The starting design was a nanobody directed at a hemerythrin-like domain-containing protein from Myxococcaceae, and it sat with its CDR2 and CDR3 loops against a mostly helical patch of that target. All structures and binding effects described here came from computation rather than measurement.

The target sequence was: MAAPTDFVSLGVLHRDLEELFLQHQEALMGLDLPTARERLARYREELTRHLEAEEALLLPELPRAGRIRGAAPELFTGEHQRMRELLAKCQDAVDALDASAPDHRRAVLRVFDMESTFKHLEHHHSLREETYLFPALDGVLGEEERRALLAAFLARTEATSPRA

The starting nanobody was: DVQLVESGGGLVQPGGSLRLSCAASGFTFSNYGMGWFRQAPGKEREFIGAITGASGITFYAVSEKGRFTISRDNSKNTLYLQMNSLRPEDTAVYYCAATLRGSMSTDTVDYWGQGTLVTVSS

The two are predicted to dock like this:
């Protein structure tokens, strides 16, 4: 649909990431391990770009808004680190799945338990960004500065063009 | 005590280049958006371009034709303006500007430098 025009509208990117993770989980539920792994790999790649762009471009500007309860910069970076750690564990667990193992269905259920923990953290983190970070950036940046920063952020969250 | 001190101005021939510097002190440099303005004799102060605080993203006046490049070095608390292919109409006093919040415009800038004169003449 239309490209985001302010930081508050970036919530659409969080919905896109959530959808990709759900596609991974649907493939797991159907025991389609090749699809489940492919979707998780895409999710990790896209999430990594998203988190790195936030750390490089958005979080450094947050101090301009002053101190905001529930939105100290270290809360965001701490959540990013925890998300990376949990997702790495999820990846290891998915990589270890073996469709020929007698307990493969129970193994998938254990992966879902682990992924539930990650999803709760991701949801909480997205809500913090949408509630505090994005409105703060929209409020402190003038229109031209906001446009320039948003354009840079969107470019960085999309994969760079395939390299020749 | 906030200070913005521009340097690097002077006389240059048309087609030449200059690099202006703005040394900042008295505030947390990386928290401020920084910008350059100029004022030609008898004219209003004109926005050239700006750069975000710690993220370093630049933007320029719509009229800017790509001859000027803004950069900053937050470790040295210094803002730069590289001016290339200078023309006589670039003759002006050049001002460094800092803003914490809001637009980079003459009524929202928090701190101004004293200015440095650039004269482009054959």
């Amino acid at each position: 649909m239309a490209a985001p025009t302010d930081f508050v509208s970036l919530g659409v990117l969080h919905r896109d990431l959530e959808e990709l993770f759900l596609q991974h989980q649907e493939a797991l539920m159907g025991l389609d391990l090749p699809t489940a792994r492919e979707r998780l790999a895409r999710y990790r790649e896209e999430l990594t770009r998203h988190l790195e762009a936030e750390e490089a471009l958005l979080l450094p500007e947050l101090p301009r808004a002053g101190r905001i309860r529930g939105a100290a910069p270290e809360l965001f970076t701490g959540e990013h680190q925890r998300m990376r750690e949990l997702l790495a564990k999820c990846q290891d667990a998915v990589d270890a799945l073996d469709a020929s193992a007698p307990d493969h269905r129970r193994a998938v259920l254990r992966v879902f338990d682990m992924e539930s923990t990650f999803k709760h953290l991701e949801h909480h983190h997205s809500l913090r960004e949408e509630t505090y970070l994005f409105p703060a950036l929209d409020g402190v940046l003038g229109e031209e500065e906001r446009r320039a920063l948003l354009a840079a952020f969107l470019a960085r969250t999309e994969a760079t063009s395939p390299r020749a | 005590d906030v200070q913005l001190v521009e340097s690097g101005g002077g006389l240059v021939q048309p087609g030449g280049s200059l690099r202006l510097s703005c040394a900042a002190s008295g505030f947390t440099f990386s928290n401020y958006g920084m910008g350059w303005f100029r004022q030609a004799p008898g004219k209003e102060r004109e926005f050239i371009g700006a750069i975000t605080g710690a993220s370093g993203i630049t933007f320029y006046a719509v009229s800017e034709k790509g001859r000027f490049t803004i950069s900053r070095d937050n470790s040295k608390n210094t803002l730069y303006l590289q001016m290339n292919s200078l023309r006589p109409e670039d003759t002006a006093v050049y001002y460094c500007a800092a803003t914490l919040r809001g637009s980079m415009s003459t009524d929202t800038v928090d701190y101004w430098g004293q200015g440095t004169l650039v004269t482009v003449s054959s």

Residues are numbered sequentially along each chain, not by an antibody scheme. In CDR2, G53, A54 and S55 formed hydrogen bonds with target E61, while T52, I57 and F59 lay along the target helix carrying E144 to A152. In CDR3, L100, R101 and G102 engaged target R64, A65 and V140. Each variant added one mutation to the running best and was compared with it.

The CDR3 mutation T99D was predicted to be severely damaging. The threonine had only grazed target R64, and although an aspartate might be expected to pair with that arginine, the variant could not be placed reliably on the target. So slight an original contact did not explain the loss.

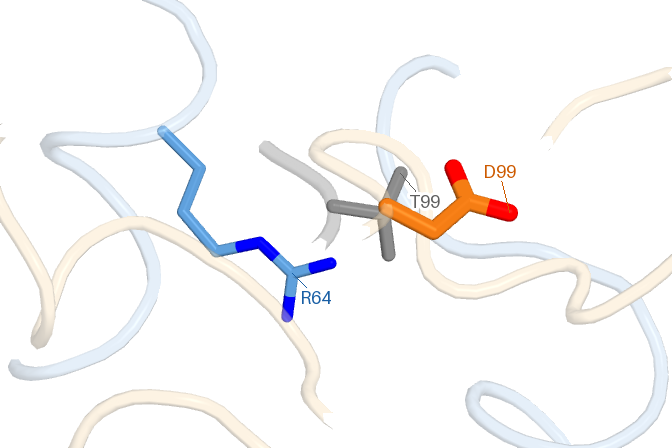
T99D beside target R64, with the old side chain in gray, the new one in orange and the target in blue. Throughout, dashed lines are the polar contacts of just the one model drawn; the text goes by what most predictions agree on, which may be fewer bonds.

I57V, in CDR2, was predicted to be strongly advantageous and became the running best. The isoleucine had rested against target L57, A148, L149 and A152, whereas the valine in this model touched only the two alanines. Elsewhere, binder G102 gained a backbone-to-backbone hydrogen bond with target G142. Valine is still hydrophobic and β-branched but one carbon smaller, which may have let the nanobody settle more closely.

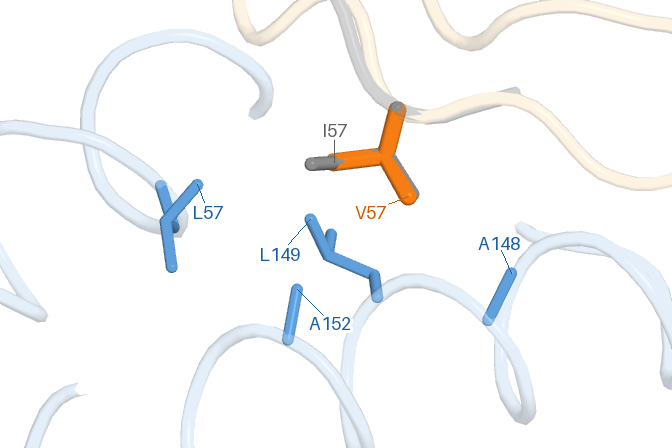
I57V with target L57, A148, L149 and A152.

With V57 in place, the prediction for S55W was very damaging. The serine had fitted against target L57 and E61, bonding to E61 through both its backbone and its hydroxyl. No dependable binding mode emerged with tryptophan, probably because it removed the hydroxyl and put a large ring into a confined site.

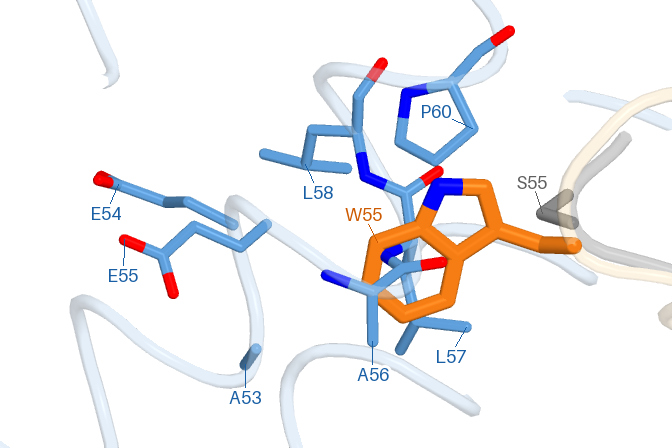
S55W laid onto the earlier design's pose, with nearby target residues including A56, L57 and P60.

S55T, at the same position, was also predicted to be highly damaging. Threonine retains a hydroxyl that could in principle reach target E61, yet the nanobody's placement became uncertain. A hydroxyl alone was apparently insufficient, and the added methyl group may have crowded the site or altered the loop's turn.

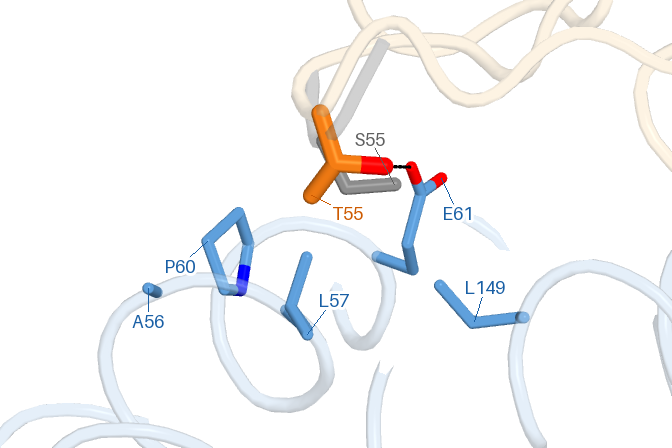
S55T with target A56, L57, P60, E61 and L149.

In CDR3, R101M came out as strongly damaging in the prediction. In the running best, this arginine donated a hydrogen bond to the backbone of target R64 and leaned against target V140. Methionine can mimic the greasy stem of arginine but not its polar tip, which may be why no well-defined complex was obtained.

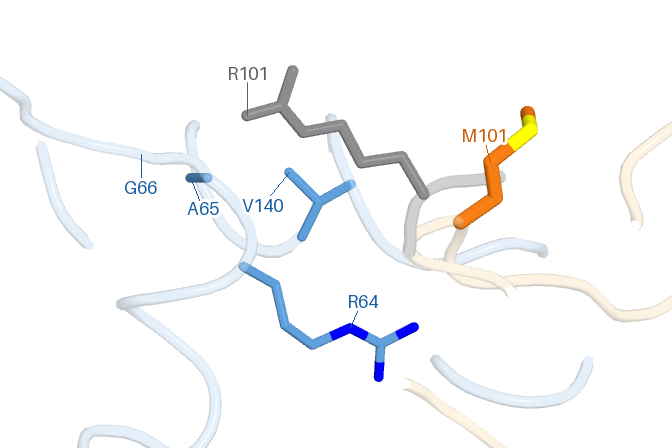
R101M superimposed on the earlier design's pose, with target R64, A65, G66 and V140.

The CDR1 mutation N31W was predicted to be damaging. The backbone of N31 had been hydrogen-bonded to target R64 in the running best; tryptophan gave up that bond and lay against target P63. The new nonpolar contact seemingly did not repay the lost polar one.

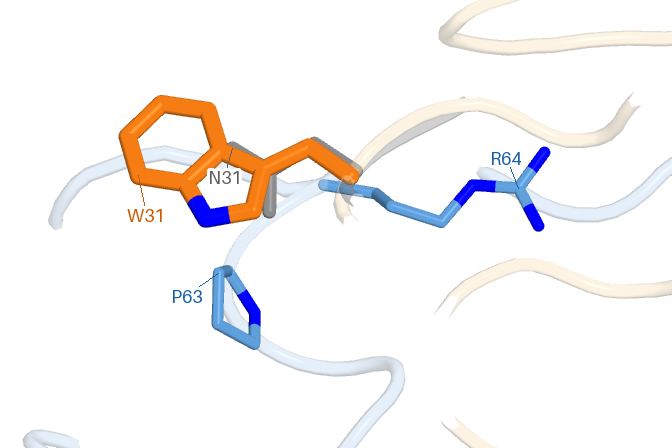
N31W with target P63 and R64.

T99D, now made in the V57 background, was again predicted to be severely damaging. Here the backbone of T99 had formed a hydrogen bond with target R64, and the aspartate variant found no convincing position. Since it fared badly in both backgrounds, the threonine may have helped to shape CDR3 in a way that a charged residue could not.

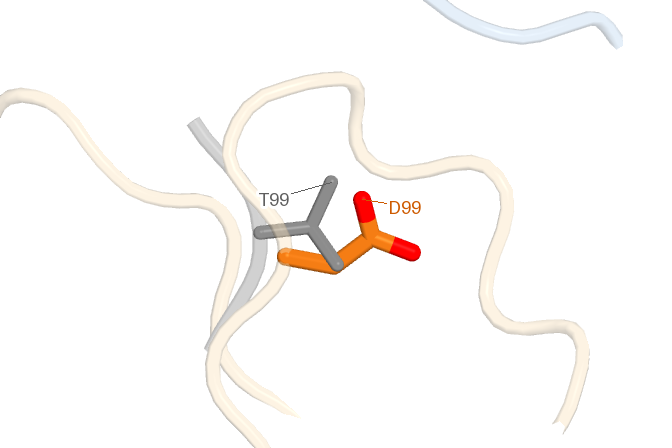
T99D, with no target residue near enough to be drawn.

G56R, in CDR2, was predicted to be advantageous and joined I57V in the running best. Glycine and arginine alike made only glancing contact with target E61, so the contacts did not account for the gain. Longer-range attraction between the added positive charge and this glutamate-rich surface was one possibility.

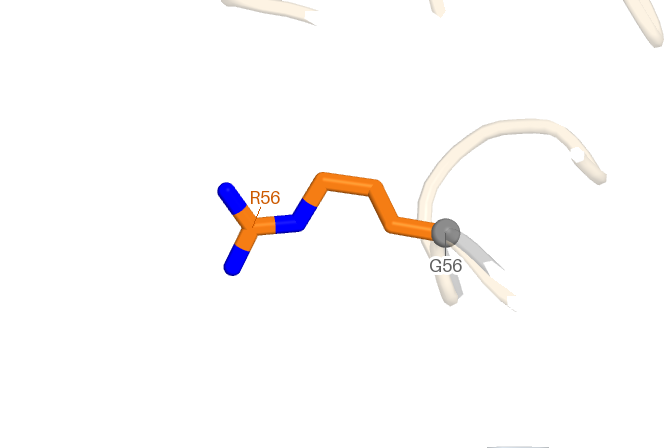
G56R, with no target residue within drawing range.

The CDR3 mutation S103Q was predicted to be tolerated, with no appreciable change, and was not carried forward. Serine had just brushed target G142 and E143, while glutamine made fuller contact with G142. A flexible polar side chain appeared to fit at this edge without adding anything useful.

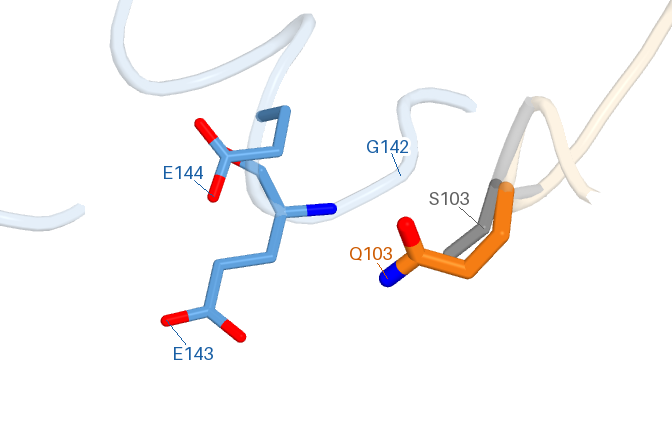
S103Q with target G142, E143 and E144.

A strongly damaging effect was predicted for R101Y. The arginine's contacts with the target R64 backbone and V140 gave way to a complex with no reliable arrangement. Taken with the methionine variant, this suggested that the position needed the reach, charge or hydrogen-bonding geometry of arginine, beyond mere bulk.

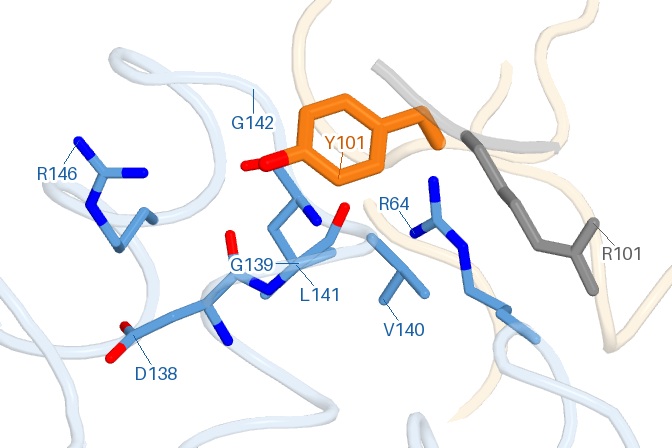
R101Y laid onto the earlier design's pose, with target residues including R64, V140 and G142.

S103Y was predicted to be very damaging. Where serine had skimmed target G142 and E143, tyrosine left the nanobody without a credible docking position. A rigid aromatic ring may have been unable to bend away from the target as glutamine could.

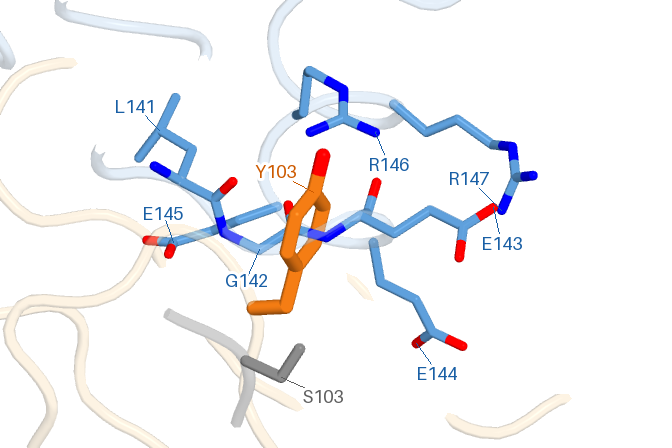
S103Y overlaid on the earlier design's pose, with target L141 to R147.

For L100D, the predicted effect was severely damaging. The leucine had lain against target R64 while its backbone formed a hydrogen bond with the same residue, and the variant could not be positioned with any certainty. Despite its complementary charge, aspartate was probably a poor substitute for a nonpolar surface alongside the arginine.

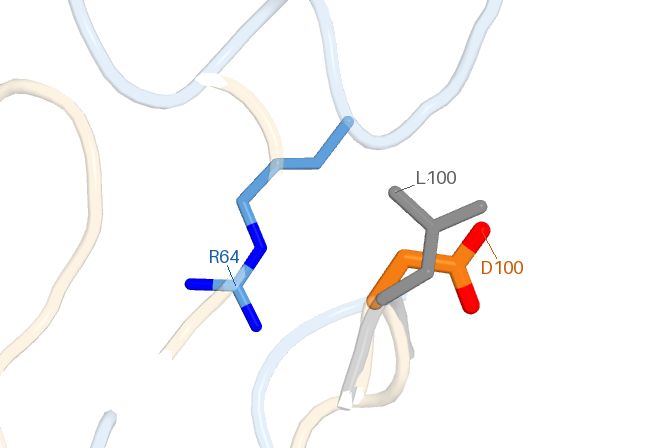
L100D superimposed on the earlier design's pose, with target R64.

In CDR1, N31Y was predicted to be highly damaging. The asparagine had contributed a backbone hydrogen bond to target R64, but the tyrosine model was too uncertain for its contacts to be read. Both aromatic replacements may have disturbed the local backbone, although the contacts did not show why tyrosine fared worse than the larger tryptophan.

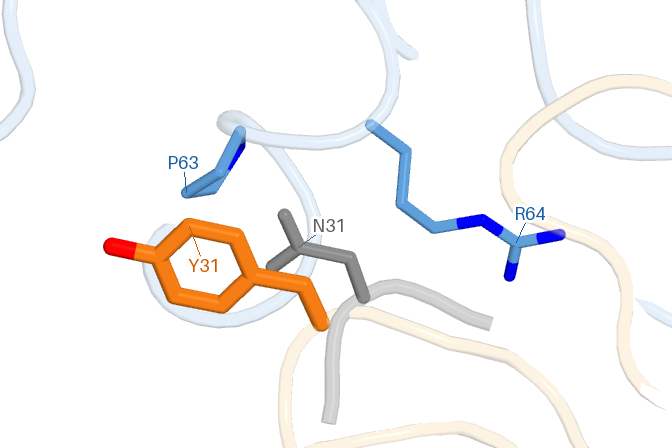
N31Y with target P63 and R64.

I51V, in CDR2, was tolerated in the prediction, making essentially no difference, and the running best kept its isoleucine. Either residue had only marginal contact with target E145, so the deleted carbon probably mattered little to the interface.

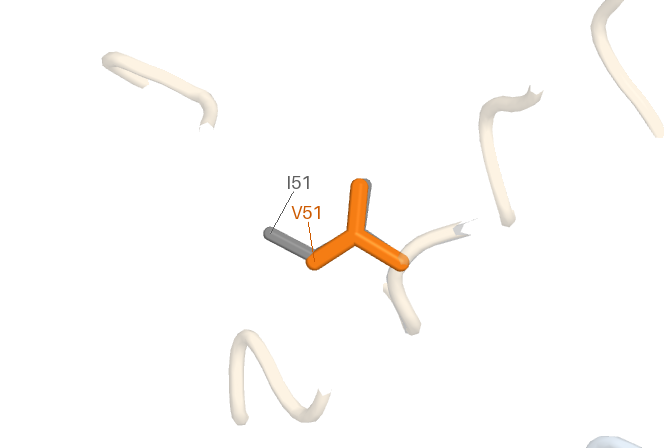
I51V, with no target residue close enough to appear.

The mutation S55M was predicted to be strongly damaging. Methionine could not reproduce the serine hydroxyl's bond to target E61, and no trustworthy placement resulted. An aromatic, a β-branched and a flexible replacement had all fared badly, implying that the site called for both small size and a hydrogen-bond donor.

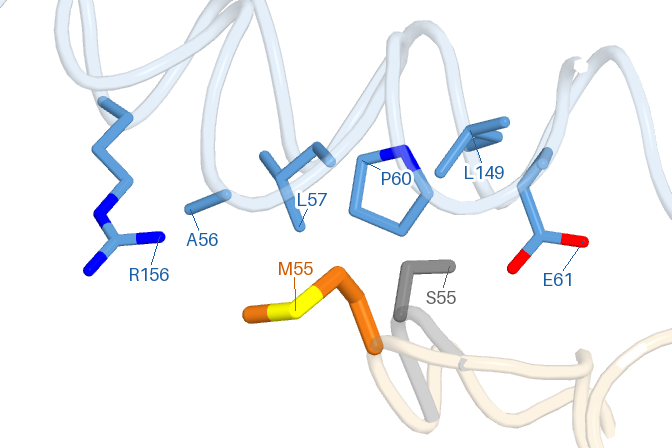
S55M laid onto the earlier design's pose, with target residues including L57, P60, E61 and L149.

T58A, also in CDR2, was predicted to be damaging. Threonine had lightly touched target A148, and alanine made no consistent contact. Binder V57, which reached target L149 in the running best, also lost that contact, so T58 may have acted mainly by positioning its neighbour.

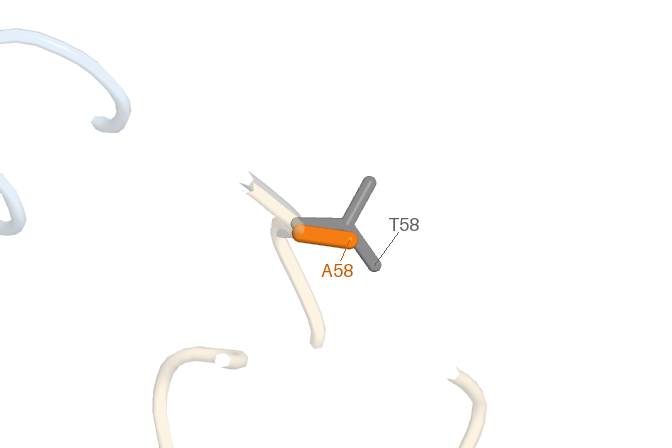
T58A, with no target residue near enough to be shown.

The prediction for L100A was damaging, though less so than for L100D. Alanine kept the backbone hydrogen bond to target R64 but lost the side-chain packing. Binder T99 and R101 also lost their hydrogen bonds with R64, and a new one from binder T52 to target E61 evidently did not compensate. The leucine may therefore have steadied the whole network around R64.

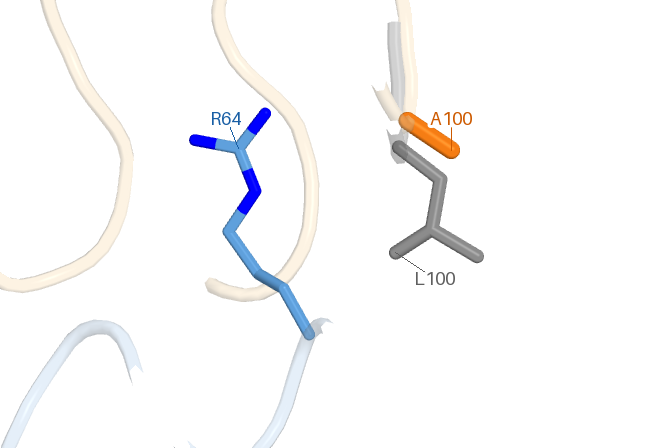
L100A with target R64.

The best design overall carried I57V and G56R, and had the sequence: DVQLVESGGGLVQPGGSLRLSCAASGFTFSNYGMGWFRQAPGKEREFIGAITGASRVTFYAVSEKGRFTISRDNSKNTLYLQMNSLRPEDTAVYYCAATLRGSMSTDTVDYWGQGTLVTVSS

Together, these mutations were predicted to be strongly advantageous relative to the start, although the interface was modelled with only moderate confidence.

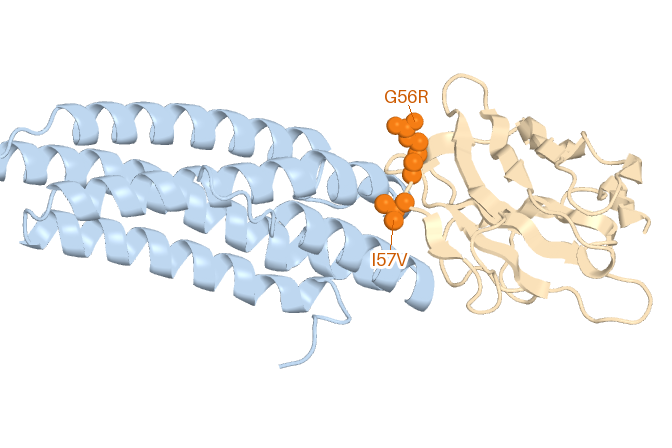
The whole final complex, with the target in pale blue, the binder in pale orange and the side chains of binder R56 and V57 as orange spheres.

Overall, the predictions favored a binder that held target E61 and R64 in largely backbone-mediated hydrogen bonds while covering the helix around target A148. At E61, this meant the compact G53–A54–S55 segment of CDR2, with serine preferred over every replacement tried and arginine preferred over glycine at the adjacent position 56. Around R64, it meant binder N31 and T99, a sizeable nonpolar side chain at 100 and an arginine at 101, with G102 bonding to the backbone of target V140 and G142 nearby. On the helix, a small branched hydrophobic residue at binder position 57 was favored, with T58 retained; T52 and F59 also made contact there but were not varied. The predictions disfavored larger side chains at binder position 55, aromatic rings at 31, 101 and 103, truncation to alanine at 58 and 100, and aspartate at 99 or 100, even with a positive target residue close by.